The target was a bacterial GAF domain-containing protein, or possibly one domain of it. The binder, a nanobody, was modelled against a site made of strands, helices and their connecting loops.

Target sequence: MTNDEKLNEFLDGVEGDSFREQCESMCGALREWSPHYDWVGFYWLKTDHLTLGAWSGEQATEHTRIPVSEGICGAAIREGKTVIVDDVQKDDRYLACFLSTRAEIVVPIFDKKNRLIGEIDIDSKQAGAFTDEDRQFLEALAKHVGSLKSGKA

Starting nanobody: QVQLVESGGGLVQPGGSLRLSCAASGFTFSTHLMGWFRQDPGKEREFVAALSSSGSSAAYADSVKGRFTISRDNAKNTLYLQMNNPKPEDTAVYYCARFDVGREEDYSYVEIYWGQGTQVTVSS

The two are predicted to dock like this:
Amino acid sequence: MTNDEKLNEFLDGVEGDSFREQCESMCGALREWSPHYDWVGFYWLKTDHLTLGAWSGEQATEHTRIPVSEGICGAAIREGKTVIVDDVQKDDRYLACFLSTRAEIVVPIFDKKNRLIGEIDIDSKQAGAFTDEDRQFLEALAKHVGSLKSGKA
Amino acid sequence: QVQLVESGGGLVQPGGSLRLSCAASGFTFSTHLMGWFRQDPGKEREFVAALSSSGSSAAYADSVKGRFTISRDNAKNTLYLQMNNPKPEDTAVYYCARFDVGREEDYSYVEIYWGQGTQVTVSS
Repeated sequence: MTNDEKLNEFLDGVEGDSFREQCESMCGALREWSPHYDWVGFYWLKTDHLTLGAWSGEQATEHTRIPVSEGICGAAIREGKTVIVDDVQKDDRYLACFLSTRAEIVVPIFDKKNRLIGEIDIDSKQAGAFTDEDRQFLEALAKHVGSLKSGKA
Repeated sequence: QVQLVESGGGLVQPGGSLRLSCAASGFTFSTHLMGWFRQDPGKEREFVAALSSSGSSAAYADSVKGRFTISRDNAKNTLYLQMNNPKPEDTAVYYCARFDVGREEDYSYVEIYWGQGTQVTVSS
């Protein structure tokens, strides 16, 4: 299945009337589609920090506001690209959210003018859980989500 | 008008040192997250370092940790990059960067305002 076909099939299953509801549906669907995605969340830029929006996982995170200068989430904003950490226990940028987390991927979301507006953040209990195939799919999804958010009047 | 003017680039020997400066004008320097990026010809710009508005929190690319130090002097509106023990792989154009937070009606965004760049060449 091509990445475009996979994305279209994924999006066909997304429910909700509002942007927030659609993002909540996406978080749940991501965890169903990929069993190693143990926590999925959207963070949105607000001034100098990232604010947690929609999410799905076994537990709520304590990191509902993350300064852009900190953590792996901040690194994706500062670097302007996807950050994959194969083992968070070996990465000094990691903000401890869950003791069971071993890997993290953070995918920036850009608006239609290619400006950073937020990110998709995914934690896994499995070290090395995120592959280039995960990255490619999530970057395509992030592009779609950014277009939805920036397409409103 | 906003300006970021880099200086201090040039030729440096491996194992030597070089200090880059970025003079900022046309905005309130002390309230902005600032950084350094670099670019090889034909490649995308890559992150080098960033420093919080107060100078209290710094972040570095893995490839430069322990060798490069970012700092700022908010009284002089100047950002610095101290490059110790440079390697040939550090050869690039170095850009001063200001992280701008802007707003649309329904969301905030970040974009980066770039300086003109200064060439650093590390001899082999």

Numbering is sequential along each chain and follows no antibody scheme. Every structure was predicted and every binding outcome inferred from those predictions, with nothing measured.

Initially, CDR3 supplied most of the interface. Its Y107 hydrogen-bonded to target D111, its E104, Y109 and E111 gathered around target R115, and its V110 paired backbones with target L116. Nearby, binder V101 rested on target T47, S108 and V110 met target L45, and D106 formed a salt bridge with target K152. Binder F47 (framework), A59 (CDR2) and F99 (CDR3) surrounded R78 on a target helix.

## Mutant 1: S108N, Y109L

With S108N and Y109L made in CDR3, predicted recognition of the target deteriorated sharply from the start. Binder S108 had contacted target L45, while Y109 had lain against target R115 and hydrogen-bonded to it. The mutant could not be placed reliably. Leucine lacks tyrosine's ring and hydroxyl, a plausible cause, though asparagine may have contributed.

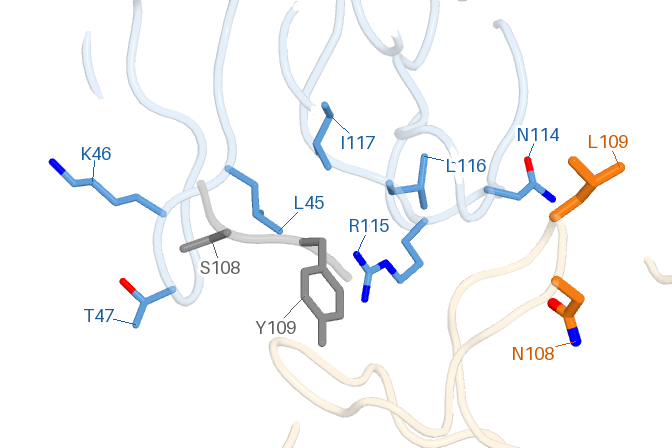
S108N and Y109L laid onto the earlier pose near target L45 and R115, with old side chains gray, new ones orange and target residues blue. Dashes in these pictures mark polar contacts in a single prediction; only those that persist from model to model count as bonds in the text.

## Mutant 2: F99M

The F99M mutant performed far worse than the starting design in the predictions. Binder F99 had leaned on target R78, and methionine left no dependable model of the complex. A flat ring probably supports arginine better than a flexible chain does.

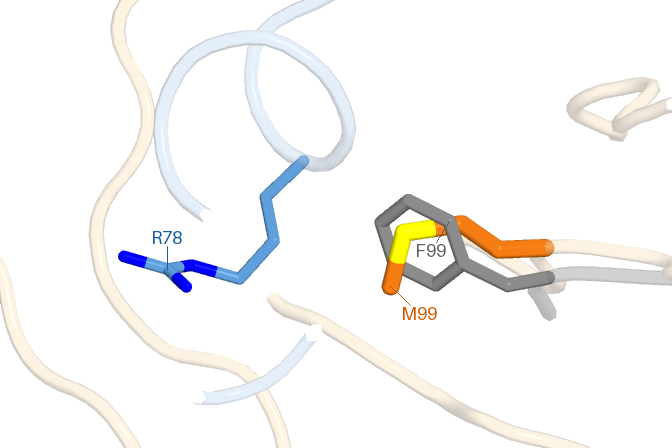
F99M beside target R78.

## Mutant 3: V110L

For V110L, predicted binding improved on the start, making this the best design so far. Leucine kept the backbone hydrogen bond to target L116. Target L45 lost its packing with binder positions 108 and 110 but gained V101, and binder E111 left target R115. These changes did not clearly explain the gain.

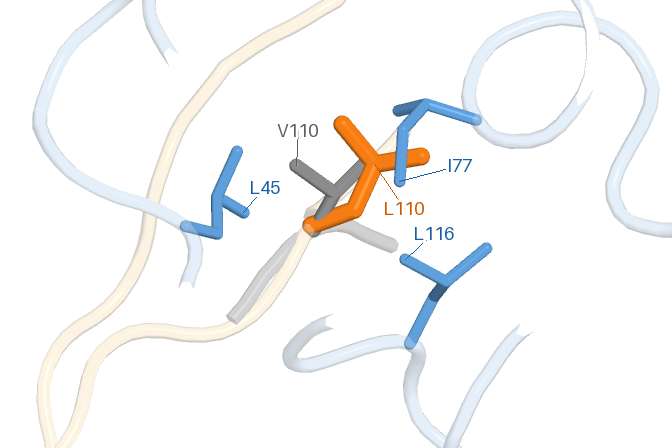
V110L among target L45, I77 and L116.

## Mutant 4: R103G, Y107W

When the binder carried R103G and Y107W, its predicted affinity fell far below that of the V110L design, and its placement became uncertain. Binder R103 had only grazed target T47, whereas Y107 had fitted among target D111, I117, K149 and S150. Tryptophan may have been too bulky there, or glycine may have loosened CDR3.

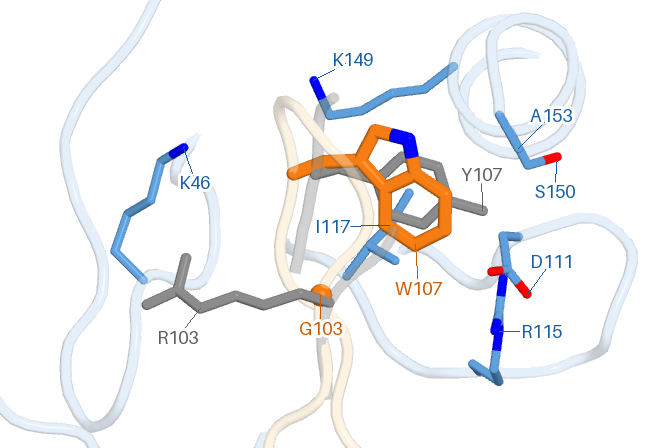
Y107W and R103G, with target D111, R115, I117, K149 and S150.

## Mutant 5: E105L, Y107F, S108D

Once E105L, Y107F and S108D were made, predicted recognition deteriorated. Binder F107 still lay against target D111, I117 and S150 but, lacking a hydroxyl, lost the hydrogen bond to D111. Binder L105 made no lasting contact, while D108 packed against target L45 and K46 and bonded to the T47 backbone. The missing hydroxyl was a likely cost, though it was not tested alone.

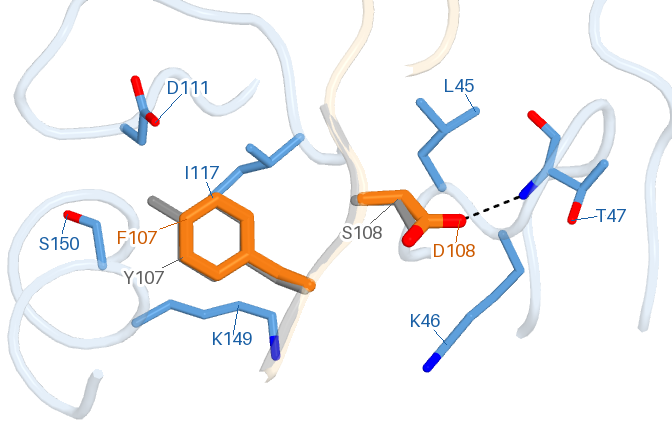
Y107F and S108D near target L45, K46, T47, D111 and I117.

## Mutant 6: F99L, D106S

The F99L, D106S mutant was predicted to perform worse than the best design so far. Leucine did not maintain phenylalanine's contact with target R78, again suggesting a need for a ring. Binder D106 had by now only brushed target K149 and K152, and serine brushed just K149, though losing a negative charge near lysines could also have mattered.

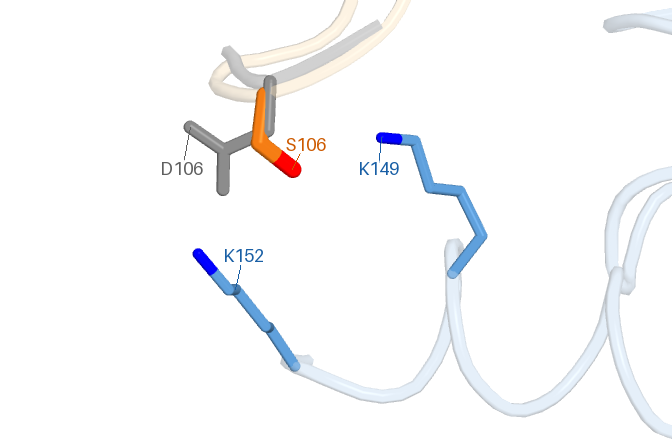
D106S near target K149 and K152.

## Mutant 7: Y107N, L110G

For Y107N with L110G, predicted binding deteriorated greatly, and no trustworthy pose emerged. Asparagine is much shorter than the tyrosine that had reached target D111. Glycine can still form a backbone hydrogen bond, but its flexibility may have weakened the pairing with target L116.

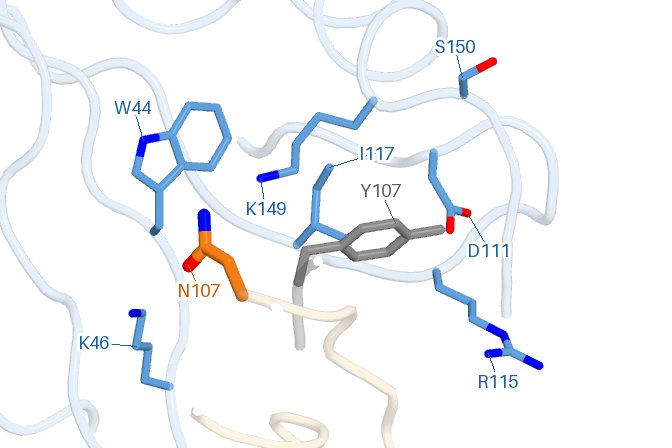
Y107N with target D111, I117, K149 and S150.

## Mutant 8: Y109R

With the binder carrying Y109R, predicted affinity fell steeply and the complex could not be modelled with confidence. This substitution alone replaced the tyrosine that had packed against and hydrogen-bonded to target R115. Besides removing the ring, it probably set like charges against each other.

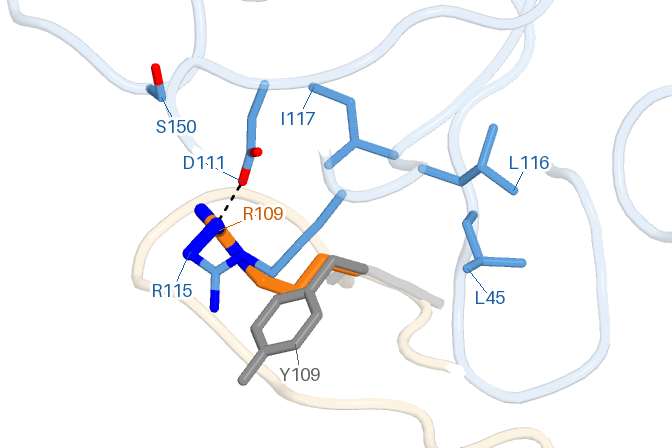
Y109R near target R115, L116 and I117.

## Mutant 9: L33I, E104D

After L33I and E104D were made, predicted recognition declined. In CDR1, isoleucine turned a glancing touch on target V68 into packing, and in CDR3, aspartate preserved the salt bridge to target R115. The contacts offered no explanation for the decline.

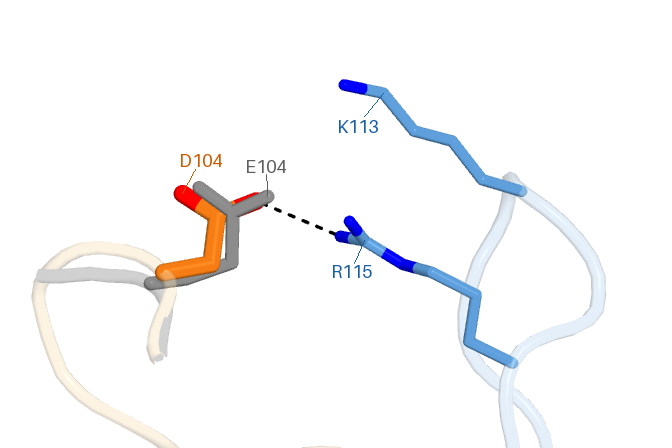
E104D beside target K113 and R115.

## Mutant 10: F99E, Y107E, Y109V

The F99E, Y107E, Y109V mutant fared far worse in the predictions than the best design so far, yielding no credible pose. It removed the rings that had met target R78, D111 and R115, respectively. Binder E107 may also have been repelled by target D111, and any attraction between binder E99 and target R78 was evidently insufficient.

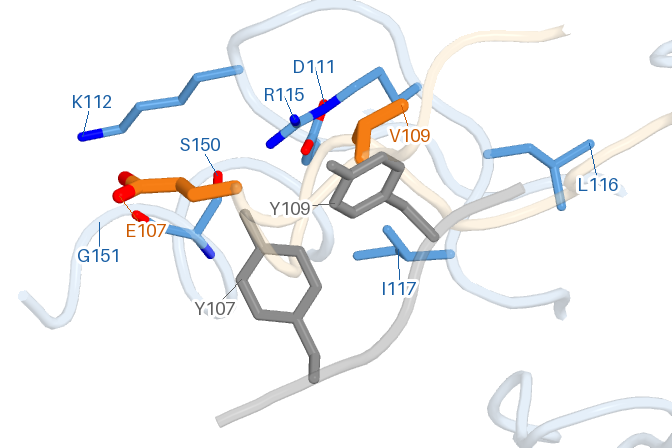
Y107E and Y109V laid onto the earlier pose near target D111, R115 and I117.

## Mutant 11: A59V

For A59V in CDR2, predicted binding deteriorated. Alanine had been only lightly touching target R78, and valine packed against it. Closer contact was therefore no benefit in itself, perhaps because a branched, nonpolar side chain crowded the arginine without complementing its charge.

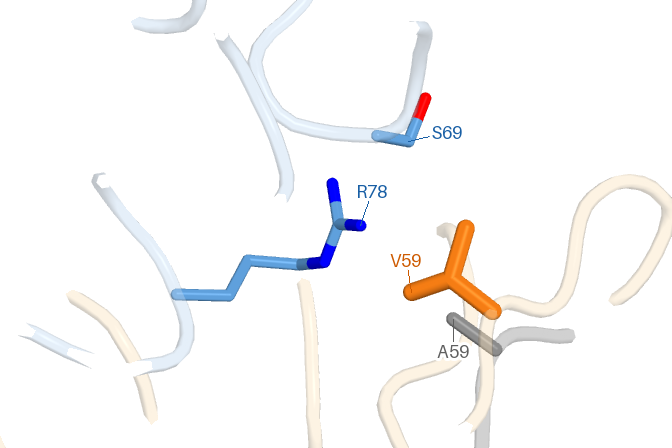
A59V near target S69 and R78.

## Mutant 12: V101H

When the binder carried V101H, its expected affinity fell. Valine had packed against target L45 and T47. Histidine kept T47, bonded to its backbone and reached target D48, but gave up L45, while binder E111 returned to target R115. The lost hydrophobic contact may have outweighed these additions.

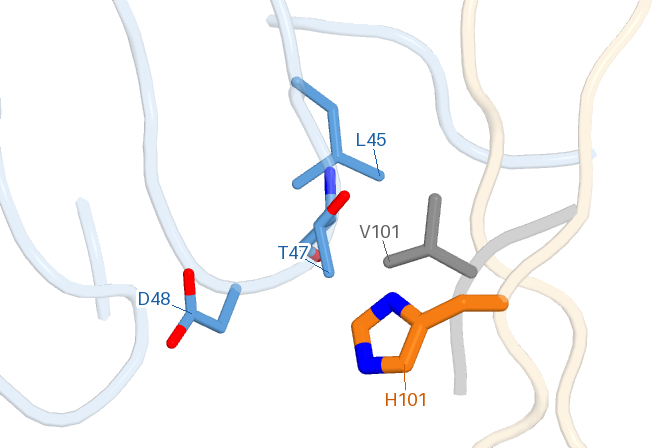
V101H with target L45, T47 and D48.

## Mutant 13: F99Y, S108W, E111Q

With F99Y, S108W and E111Q made, predicted recognition improved, and this became the best design so far. Binder Y99 kept a ring against target R78 and added a hydrogen bond to its backbone. W108 covered target L45, K46 and T47, where serine had made only faint contact, and Q111 settled against target R115.

Elsewhere, binder L33 met target R78 and L110 packed against target L116, while V101 left target L45. The added hydroxyl and broad indole ring both plausibly helped, but no substitution could be credited individually.

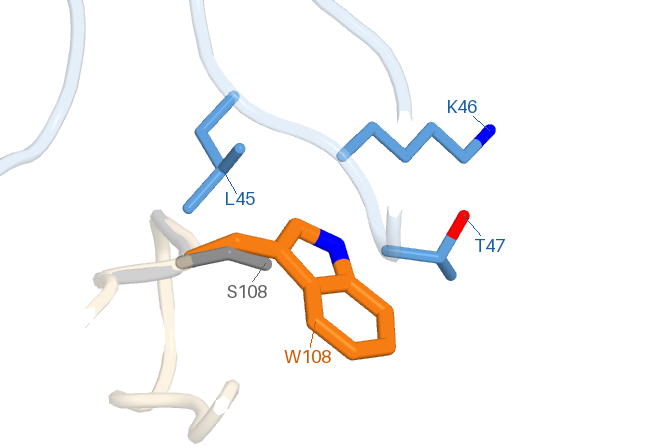
S108W beside target L45, K46 and T47.

## Mutant 14: S30D, H32L

The S30D, H32L mutant was predicted to outperform mutant 13 and replaced it as the best design so far. Neither CDR1 position held a steady target contact before or after, although binder A59 now packed against target R78. Any benefit was presumably indirect, perhaps through loop shape.

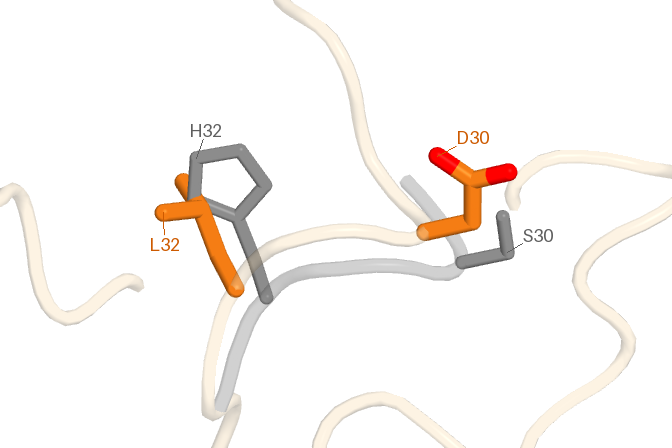
S30D and H32L, with no target residue close enough to be drawn.

## Mutant 15: Y109V, L110R

For Y109V with L110R, predicted binding deteriorated relative to mutant 14. Binder V109 packed against target R115 and I117 but lost the hydrogen bond to R115. R110 kept the backbone pairing and bonded to the target T47 backbone, yet surrendered leucine's packing with target I77 and L116. Binder Y107 also lost its hold on target D111, suggesting that the disturbance spread along the loop.

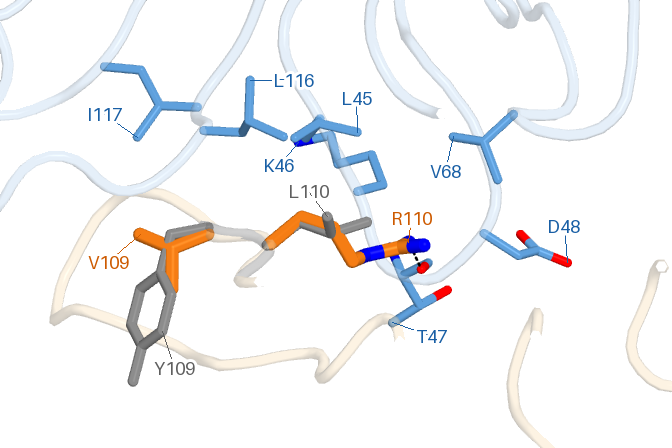
L110R and Y109V near target L45, T47, L116 and I117.

## Mutant 16: Y99W, W108A, L110V

With the binder carrying Y99W, W108A and L110V, predicted affinity fell sharply. Binder W99 stayed against target R78, but its hydrogen bond moved to the target I77 backbone. V110 exchanged target I77 for L45, and binder L32 gained contacts with target D48 and V68. Alanine at 108 only skimmed the surface that tryptophan had covered, a likely cost, though all three substitutions could have contributed.

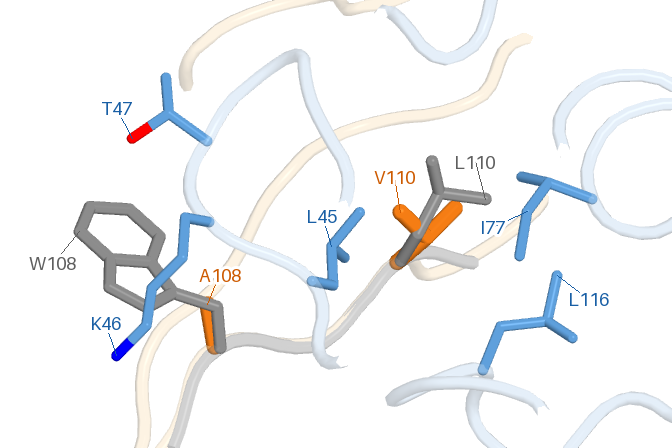
L110V and W108A with target L45, K46, T47, I77 and L116.

## Mutant 17: A59E

When A59E was made, predicted recognition remained about the same, and mutant 14 was retained. Glutamate kept alanine's packing against target R78, added a salt bridge to it and reached target R93. The charge pairing may only have offset the cost of extra bulk and of shedding water.

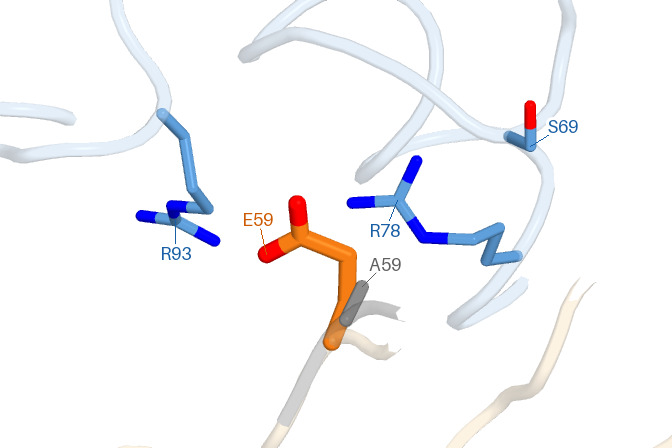
A59E near target S69, R78 and R93.

## Mutant 18: L110I

The L110I mutant performed better than mutant 14 in the predictions and was kept. Isoleucine preserved both the backbone bond and the packing with target L116, and exchanged target I77 for L45 and V68. Binder I112 also gained contact with target L116. Isoleucine may suit this spot by combining leucine's size with the strand-favoring branching of valine.

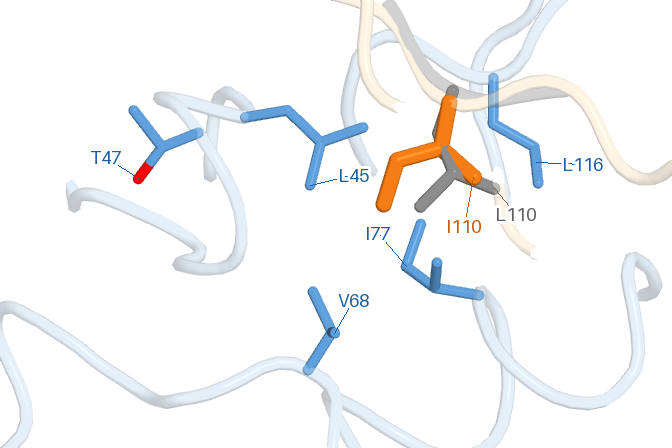
L110I among target L45, V68, I77 and L116.

## What the predictions favored

Mutant 18 was the best design overall, with a confidently modelled interface and far better predicted binding than the start. It carried S30D, H32L, F99Y, S108W, V110I and E111Q.

Final nanobody: QVQLVESGGGLVQPGGSLRLSCAASGFTFDTLLMGWFRQDPGKEREFVAALSSSGSSAAYADSVKGRFTISRDNAKNTLYLQMNNPKPEDTAVYYCARYDVGREEDYWYIQIYWGQGTQVTVSS

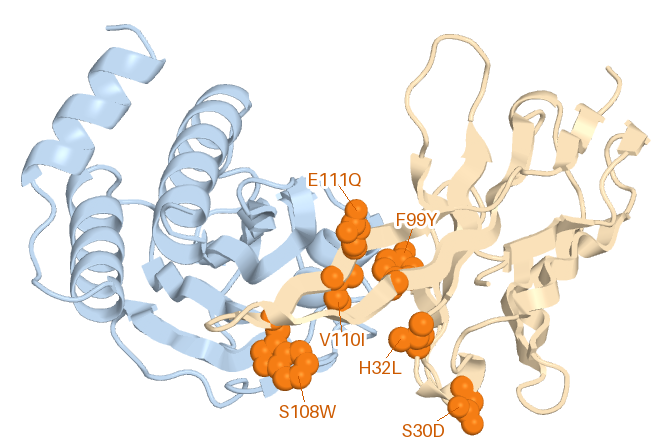
The whole final complex, with the target pale blue, the binder pale orange and side chains that differ from the start as orange spheres.

The predictions favored a CDR3 that paired its backbone with target L116 and filled the neighboring hydrophobic patch from position 110, where isoleucine did best. They favored tyrosines at binder 107 and 109, providing rings and hydrogen bonds for target D111 and R115. Every mutant that replaced either fared worse, although only 109 was changed alone. Binder E104 supplied a salt bridge to target R115.

At target R78, the preferred partner was phenylalanine or tyrosine at binder 99, with alanine or glutamate at 59. Over target L45 to T47, the best design placed tryptophan at 108 and valine at 101. Its W108, Y99, Q111, D30 and L32 all arrived in combinations, so their individual value remained uncertain.

The predictions argued against nonaromatic residues at binder 99, arginine at 109, valine at 59 and histidine at 101, and less directly against glycine or arginine at 110. An added hydrogen bond or salt bridge was not enough by itself, and the favored designs preserved the aromatic and hydrophobic fit.